Mutating a nanobody against a hemerythrin family protein

The target was a hemerythrin family protein from Desulfuromonadia, possibly a single domain of it.

Target sequence: MALISWSDSLSVKVKQFDDQHKKLVDMVNQLFDAMKAGKGNQVMGDILKSLIQYTQTHFAAEERIMKQYGYPDFEAHKKEHNALVMQVLDLQKQFQEGKAVLTQNVMTFLRDWLSKHIQGDDKKYGVYLNGKGVS

Starting nanobody, numbered sequentially like the target: QVQLQESGGGLVQAGGSLRLSCVASGRSSSLDIVVWFRQAPGKERKFVAAINDEGTLYAESVKGRFTISRDNAKNTVHLQMNSLKPEDTAVYYCHSLDADSLDEYWGKGTQVTVSS

All structures and effects described here came from computational prediction and may not reflect real binding.

Variant 1. N52S+L102A changed two loops of the starting design, the first parent. In CDR2, N52 had hydrogen-bonded to the backbone of target N82 and packed against N82 and M86; in CDR3, L102 had rested on target T57 and A60. The pair was predicted to make a poorer binder. S52 kept only M86 and A102 had no steady partner, losses that new packing by binder I33 and A50 apparently did not offset here.

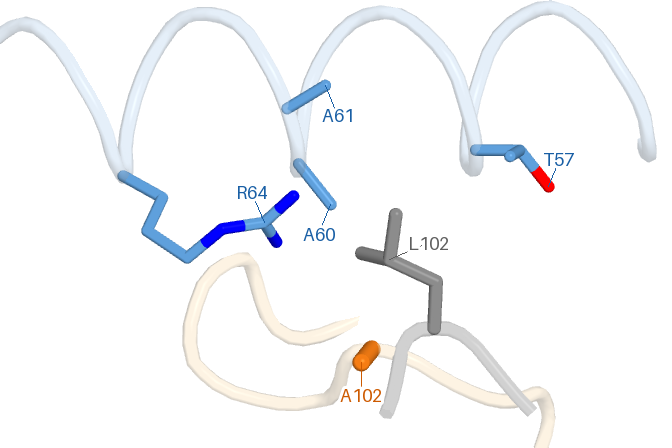
L102A beside target T57, A60, A61 and R64, with the old side chain gray, the new one orange and target residues blue. Throughout, dashed lines are the polar contacts of just the one model drawn; a bond that most other predictions lack is treated as absent in the text.

Variant 2. L57F replaced a CDR2 leucine lying against target L89, D90 and K93. In the model, it seemed to hurt binding severely. No reliable pose emerged, perhaps because a rigid ring fitted this patch poorly.

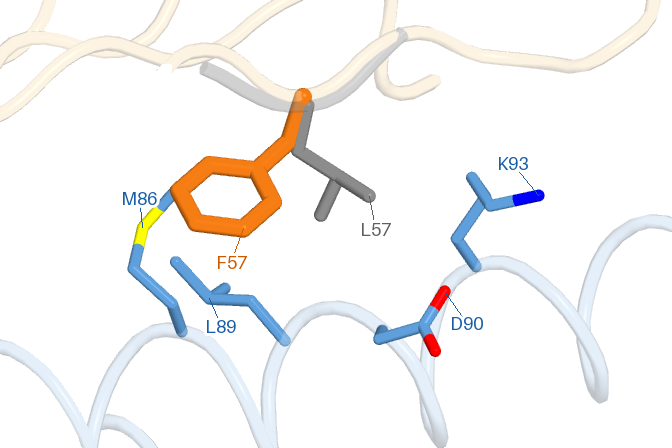
L57F, overlaid on the parent's pose, near target M86, L89, D90 and K93.

Variant 3. N52Y+Y58H altered the asparagine against target N82 and M86 and a CDR2 tyrosine that grazed target K93. This was likely a major setback for predicted binding. The binder could not be placed confidently; crowding by Y52 was a possible but untested cause.

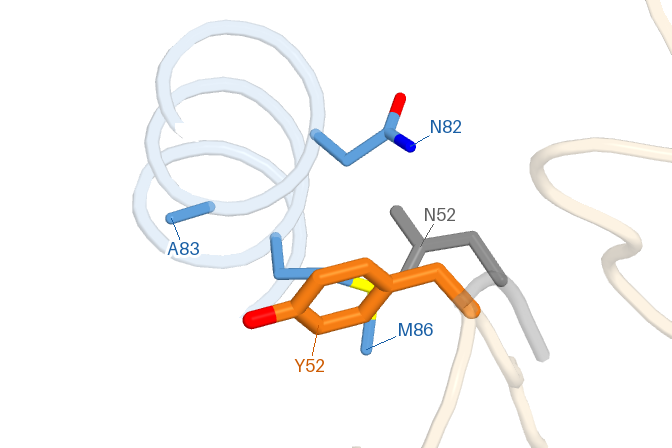
N52Y near target N82, A83 and M86.

Variant 4. A99L+D100M changed two CDR3 residues that had formed backbone hydrogen bonds with target R64. The prediction suggested a less potent binder. L99 packed on target A60 and M100 only brushed R64. Both hydrogen bonds disappeared, hinting that the loop had shifted.

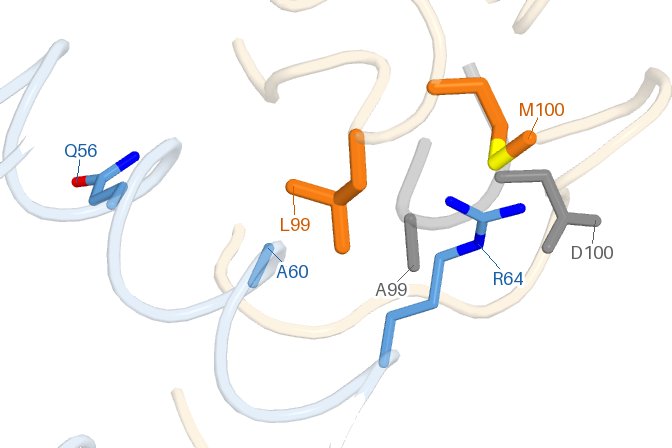
A99L+D100M near target Q56, A60 and R64.

Variant 5. D32N+N52S+A99T+L102A added two mutations to the pair in variant 1. D32, in CDR1, had formed a salt bridge with target K78 while close to the like-charged E63, and A99 had bonded to target R64. The result was a computed equivalent of the parent, which was retained. N32 hydrogen-bonded to target N82, S52 packed on M86, and T99 and A102 made only glancing contact. The new bond and relief from repulsion may have balanced the losses.

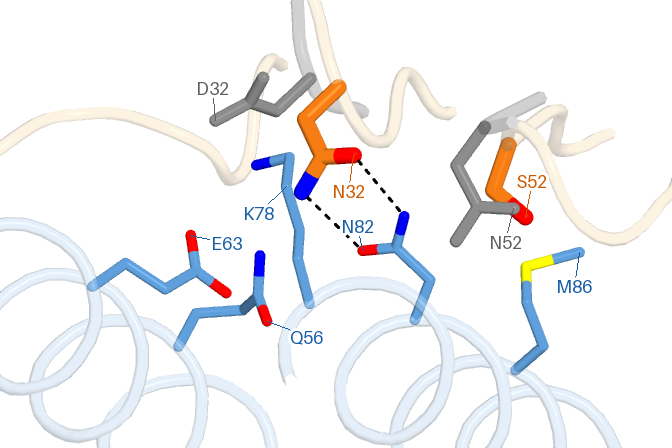
D32N+N52S near target E63, K78, N82 and M86.

Variant 6. N52S alone shortened the residue against target N82 and M86. It seemed neutral for predicted binding and was not kept. The bond to N82 vanished, as did the salt bridge from binder E54 to target K79. However, binder I33 now reached target N82 and V85, and binder A50 reached M86, suggesting an even trade of polar contacts for packing.

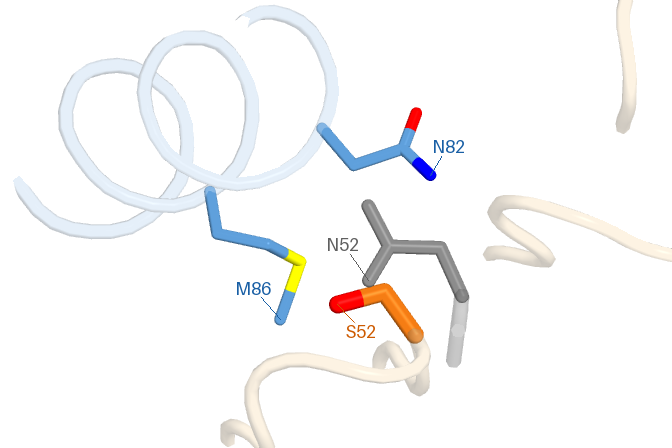
N52S beside target N82 and M86.

Variant 7. T56Q+L57R+L97I+D100S altered both CDR2 and CDR3. T56 had skimmed target M86, L57 had covered L89, D90 and K93, L97 had packed on Q56, and D100 had bonded to R64. The model marked this as a likely large setback. It gave no dependable pose; putting a charge against target L89 was one plausible cause among several.

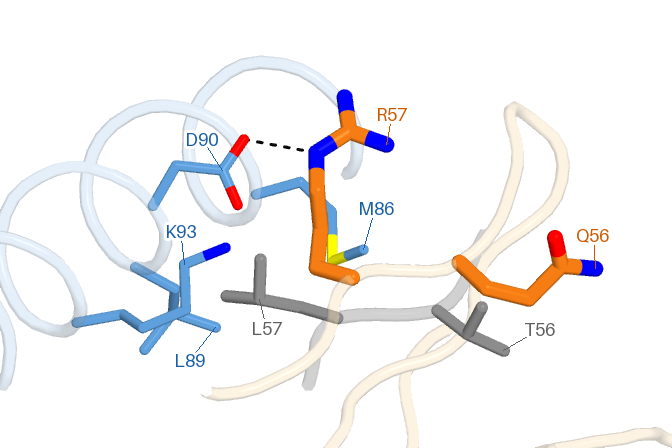
T56Q+L57R near target M86, L89, D90 and K93.

Variant 8. L57F+D98G+D100E+L102G again replaced the leucine on target L89. In CDR3, D98 had lacked a steady partner, D100 had bonded to target R64, and L102 had touched T57 and A60. The set was expected to leave the binder far less potent. No convincing complex formed. L57F alone had done as much, so the other mutations could not be judged.

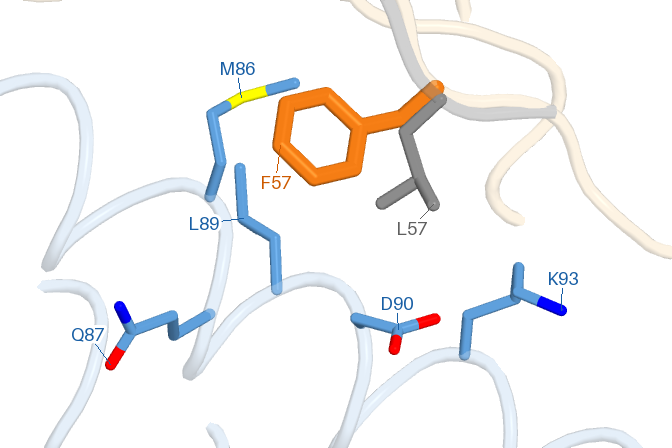
L57F, superimposed on the parent's pose, near target M86, L89, D90 and K93.

Variant 9. T56K+L57H+Y58A+A59D rewrote a stretch of CDR2. L57 had packed on target L89, D90 and K93, while its neighbors had lightly touched M86, K93 and E97. This made a much poorer binder in the prediction, with no trustworthy pose. Every replacement of L57 had now shared that result, suggesting that its branched hydrocarbon suited the patch.

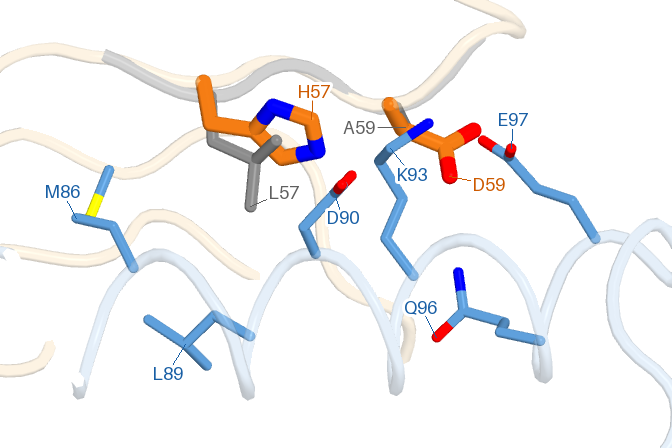
L57H+A59D, overlaid on the parent's pose, near target M86, L89, D90, K93 and E97.

Variant 10. G55R put a long, charged side chain on a CDR2 glycine that had grazed target M86. It appeared to damage computed binding badly. The pose was too uncertain for contacts to explain why.

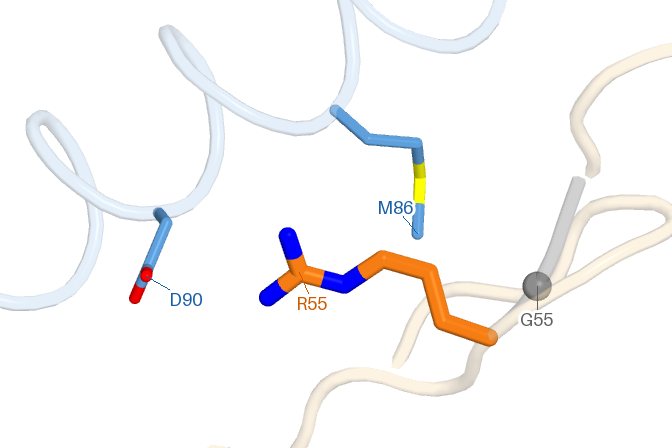
G55R near target M86 and D90.

Variant 11. N52S+G55R+L97V+A99I changed the CDR2 residues at target N82 and M86, along with L97 on target Q56 and A99, which had bonded to R64. It was a predicted improvement and became the parent. S52 and R55 packed on M86, and R55 formed a salt bridge with target D90. V97 kept Q56, I99 lay against target E63 and R64, and binder I33 gained N82, V85 and M86. Broader packing may have helped, but no mutation could be credited alone. The effect of G55R evidently depended on its companions.

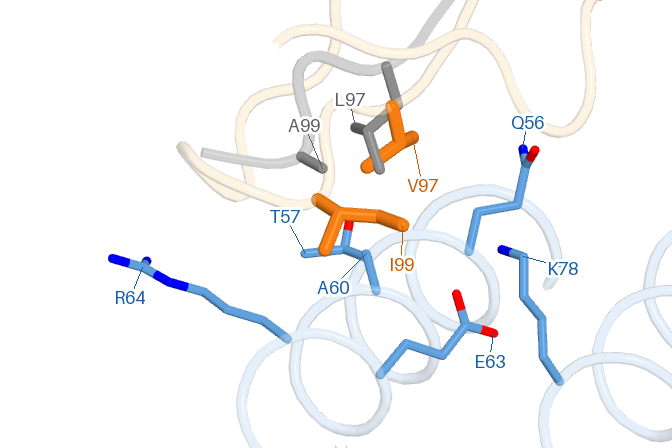
L97V+A99I near target Q56, T57, A60, E63, R64 and K78.

Variant 12. L102A+D103Q shortened a leucine that now touched target A60, A61 and R64, and neutralized a CDR3 aspartate with no steady partner. The model suggested a far more potent binder, and both mutations were carried forward. A102 kept A60 and A61, Q103 remained free, and binder I99 gained target K78. The loop may have seated better. Since L102A had brought no gain in earlier combinations, D103Q or the new background probably mattered.

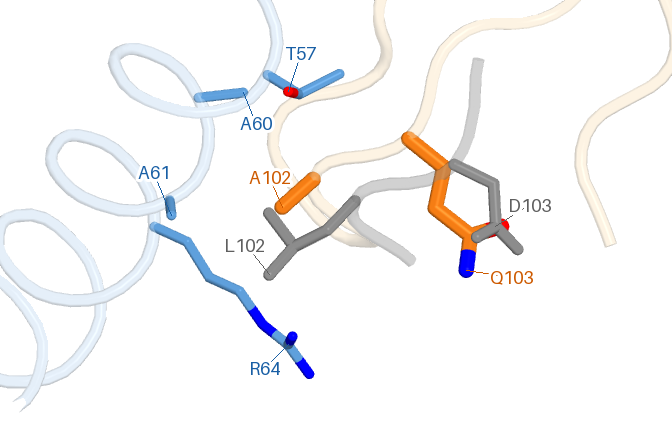
L102A+D103Q near target T57, A60, A61 and R64.

Variant 13. D98L replaced a CDR3 acid that had only brushed target A60. It made a better predicted binder and became the parent. L98 was just as peripheral, but binder V97 gained target T57 and framework R45 gained a backbone hydrogen bond with target Q96. The benefit was probably indirect, through loop shape or loss of charge.

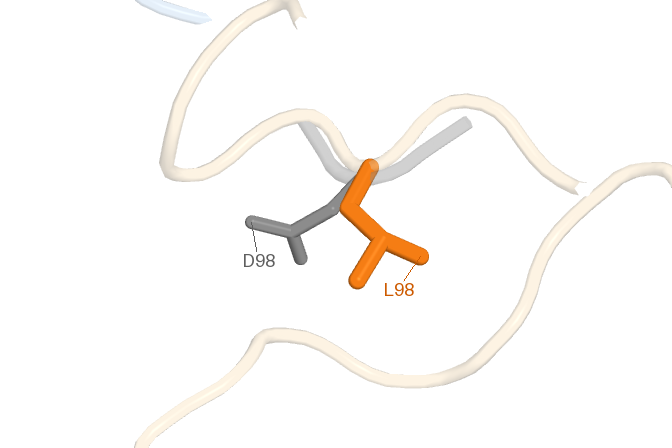
D98L, with no target residue close enough to be drawn.

Variant 14. I99D+D100E changed the isoleucine against target E63, R64 and K78 and the aspartate bonded to R64. It seemed to hurt modelled binding greatly and was dropped. E100 preserved the backbone hydrogen bond, whereas D99 scarcely reached target A60 and R64. Lost packing and a new negative charge near E63 were the likelier causes, although I99D was not tested alone.

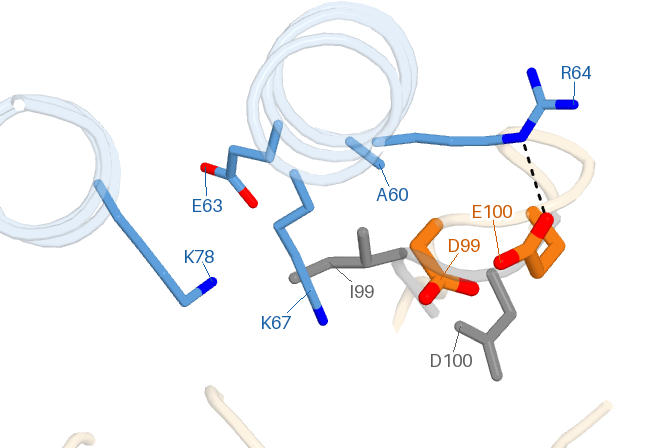
I99D+D100E near target A60, E63, R64, K67 and K78.

Variant 15. T56N exchanged a CDR2 residue that had skimmed target M86. It was likely a wash for predicted binding, so the parent stayed. N56 touched M86 just as lightly, suggesting that either small polar residue would serve.

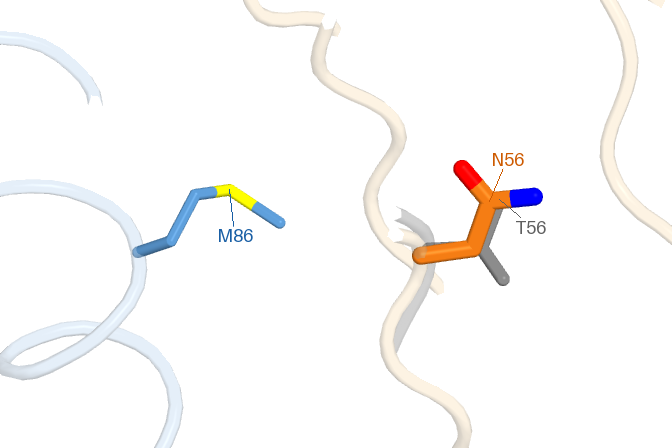
T56N beside target M86.

Variant 16. D32Q neutralized an aspartate that now formed a salt bridge with target K78 and a hydrogen bond with N82, still close to E63. Computed potency was about equal, and the mutation was not kept. Q32 hydrogen-bonded to K78, while binder I99 lost that contact. Removing the repulsion may have offset the lost attractions.

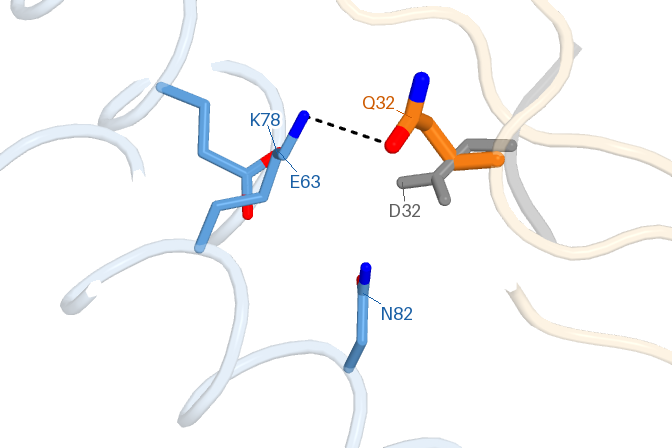
D32Q near target E63, K78 and N82.

Variant 17. Y58S removed a CDR2 ring that had grazed target K93. It gave an equivalent binder in the model and was not adopted. S58 still grazed K93, and contact with target Q96 passed from binder R45 to K46. The ring apparently contributed little.

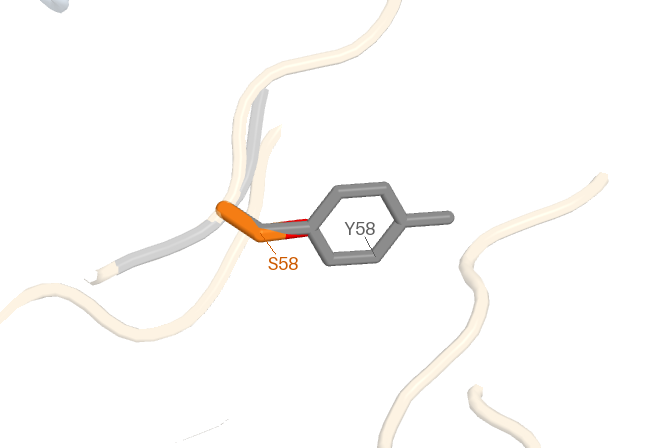
Y58S, with no target residue near enough to be shown.

The best design was variant 13, carrying N52S+G55R+L97V+D98L+A99I+L102A+D103Q. It was predicted to bind far better than the start, with a confidently modelled interface.

Final sequence: QVQLQESGGGLVQAGGSLRLSCVASGRSSSLDIVVWFRQAPGKERKFVAAISDERTLYAESVKGRFTISRDNAKNTVHLQMNSLKPEDTAVYYCHSVLIDSAQEYWGKGTQVTVSS

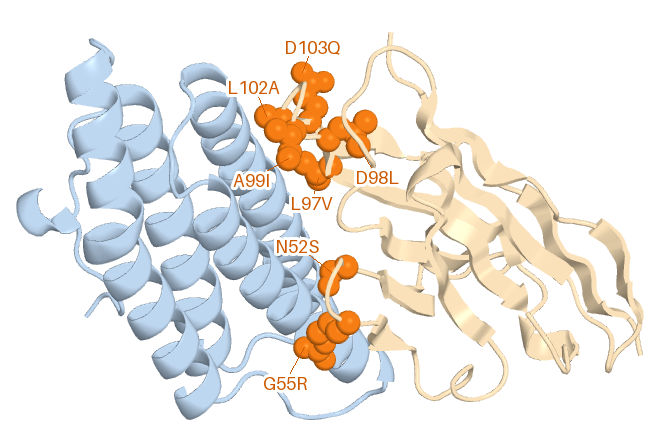
The final complex, with the target pale blue, the binder pale orange and side chains that differ from the start as orange spheres.

The predictions favored close packing on the target's helices. Around target V85, M86 and L89, this meant aliphatic binder residues I33, V35, A50 and especially L57, with small S52 alongside. R55 also packed on M86, but was tolerated only in combination, and its salt bridge with target D90 did not persist in the final model. In CDR3, the favored arrangement placed V97 on target Q56 and T57, hydrophobic I99 against E63, R64 and K78, and small A102 on A60 and A61, with uncharged residues at binder positions 98 and 103.

Polar contacts completed the interface: binder D32 with target K78, E54 with K79, and backbone hydrogen bonds from binder D100 to target R64, R45 and F47 to Q96, and E60 to E97. Binder positions 32, 56 and 58 accepted neutral polar replacements. The predictions argued against replacing L57 and, less firmly because other mutations came with them, against a bulky ring at binder position 52 or an acid at 99.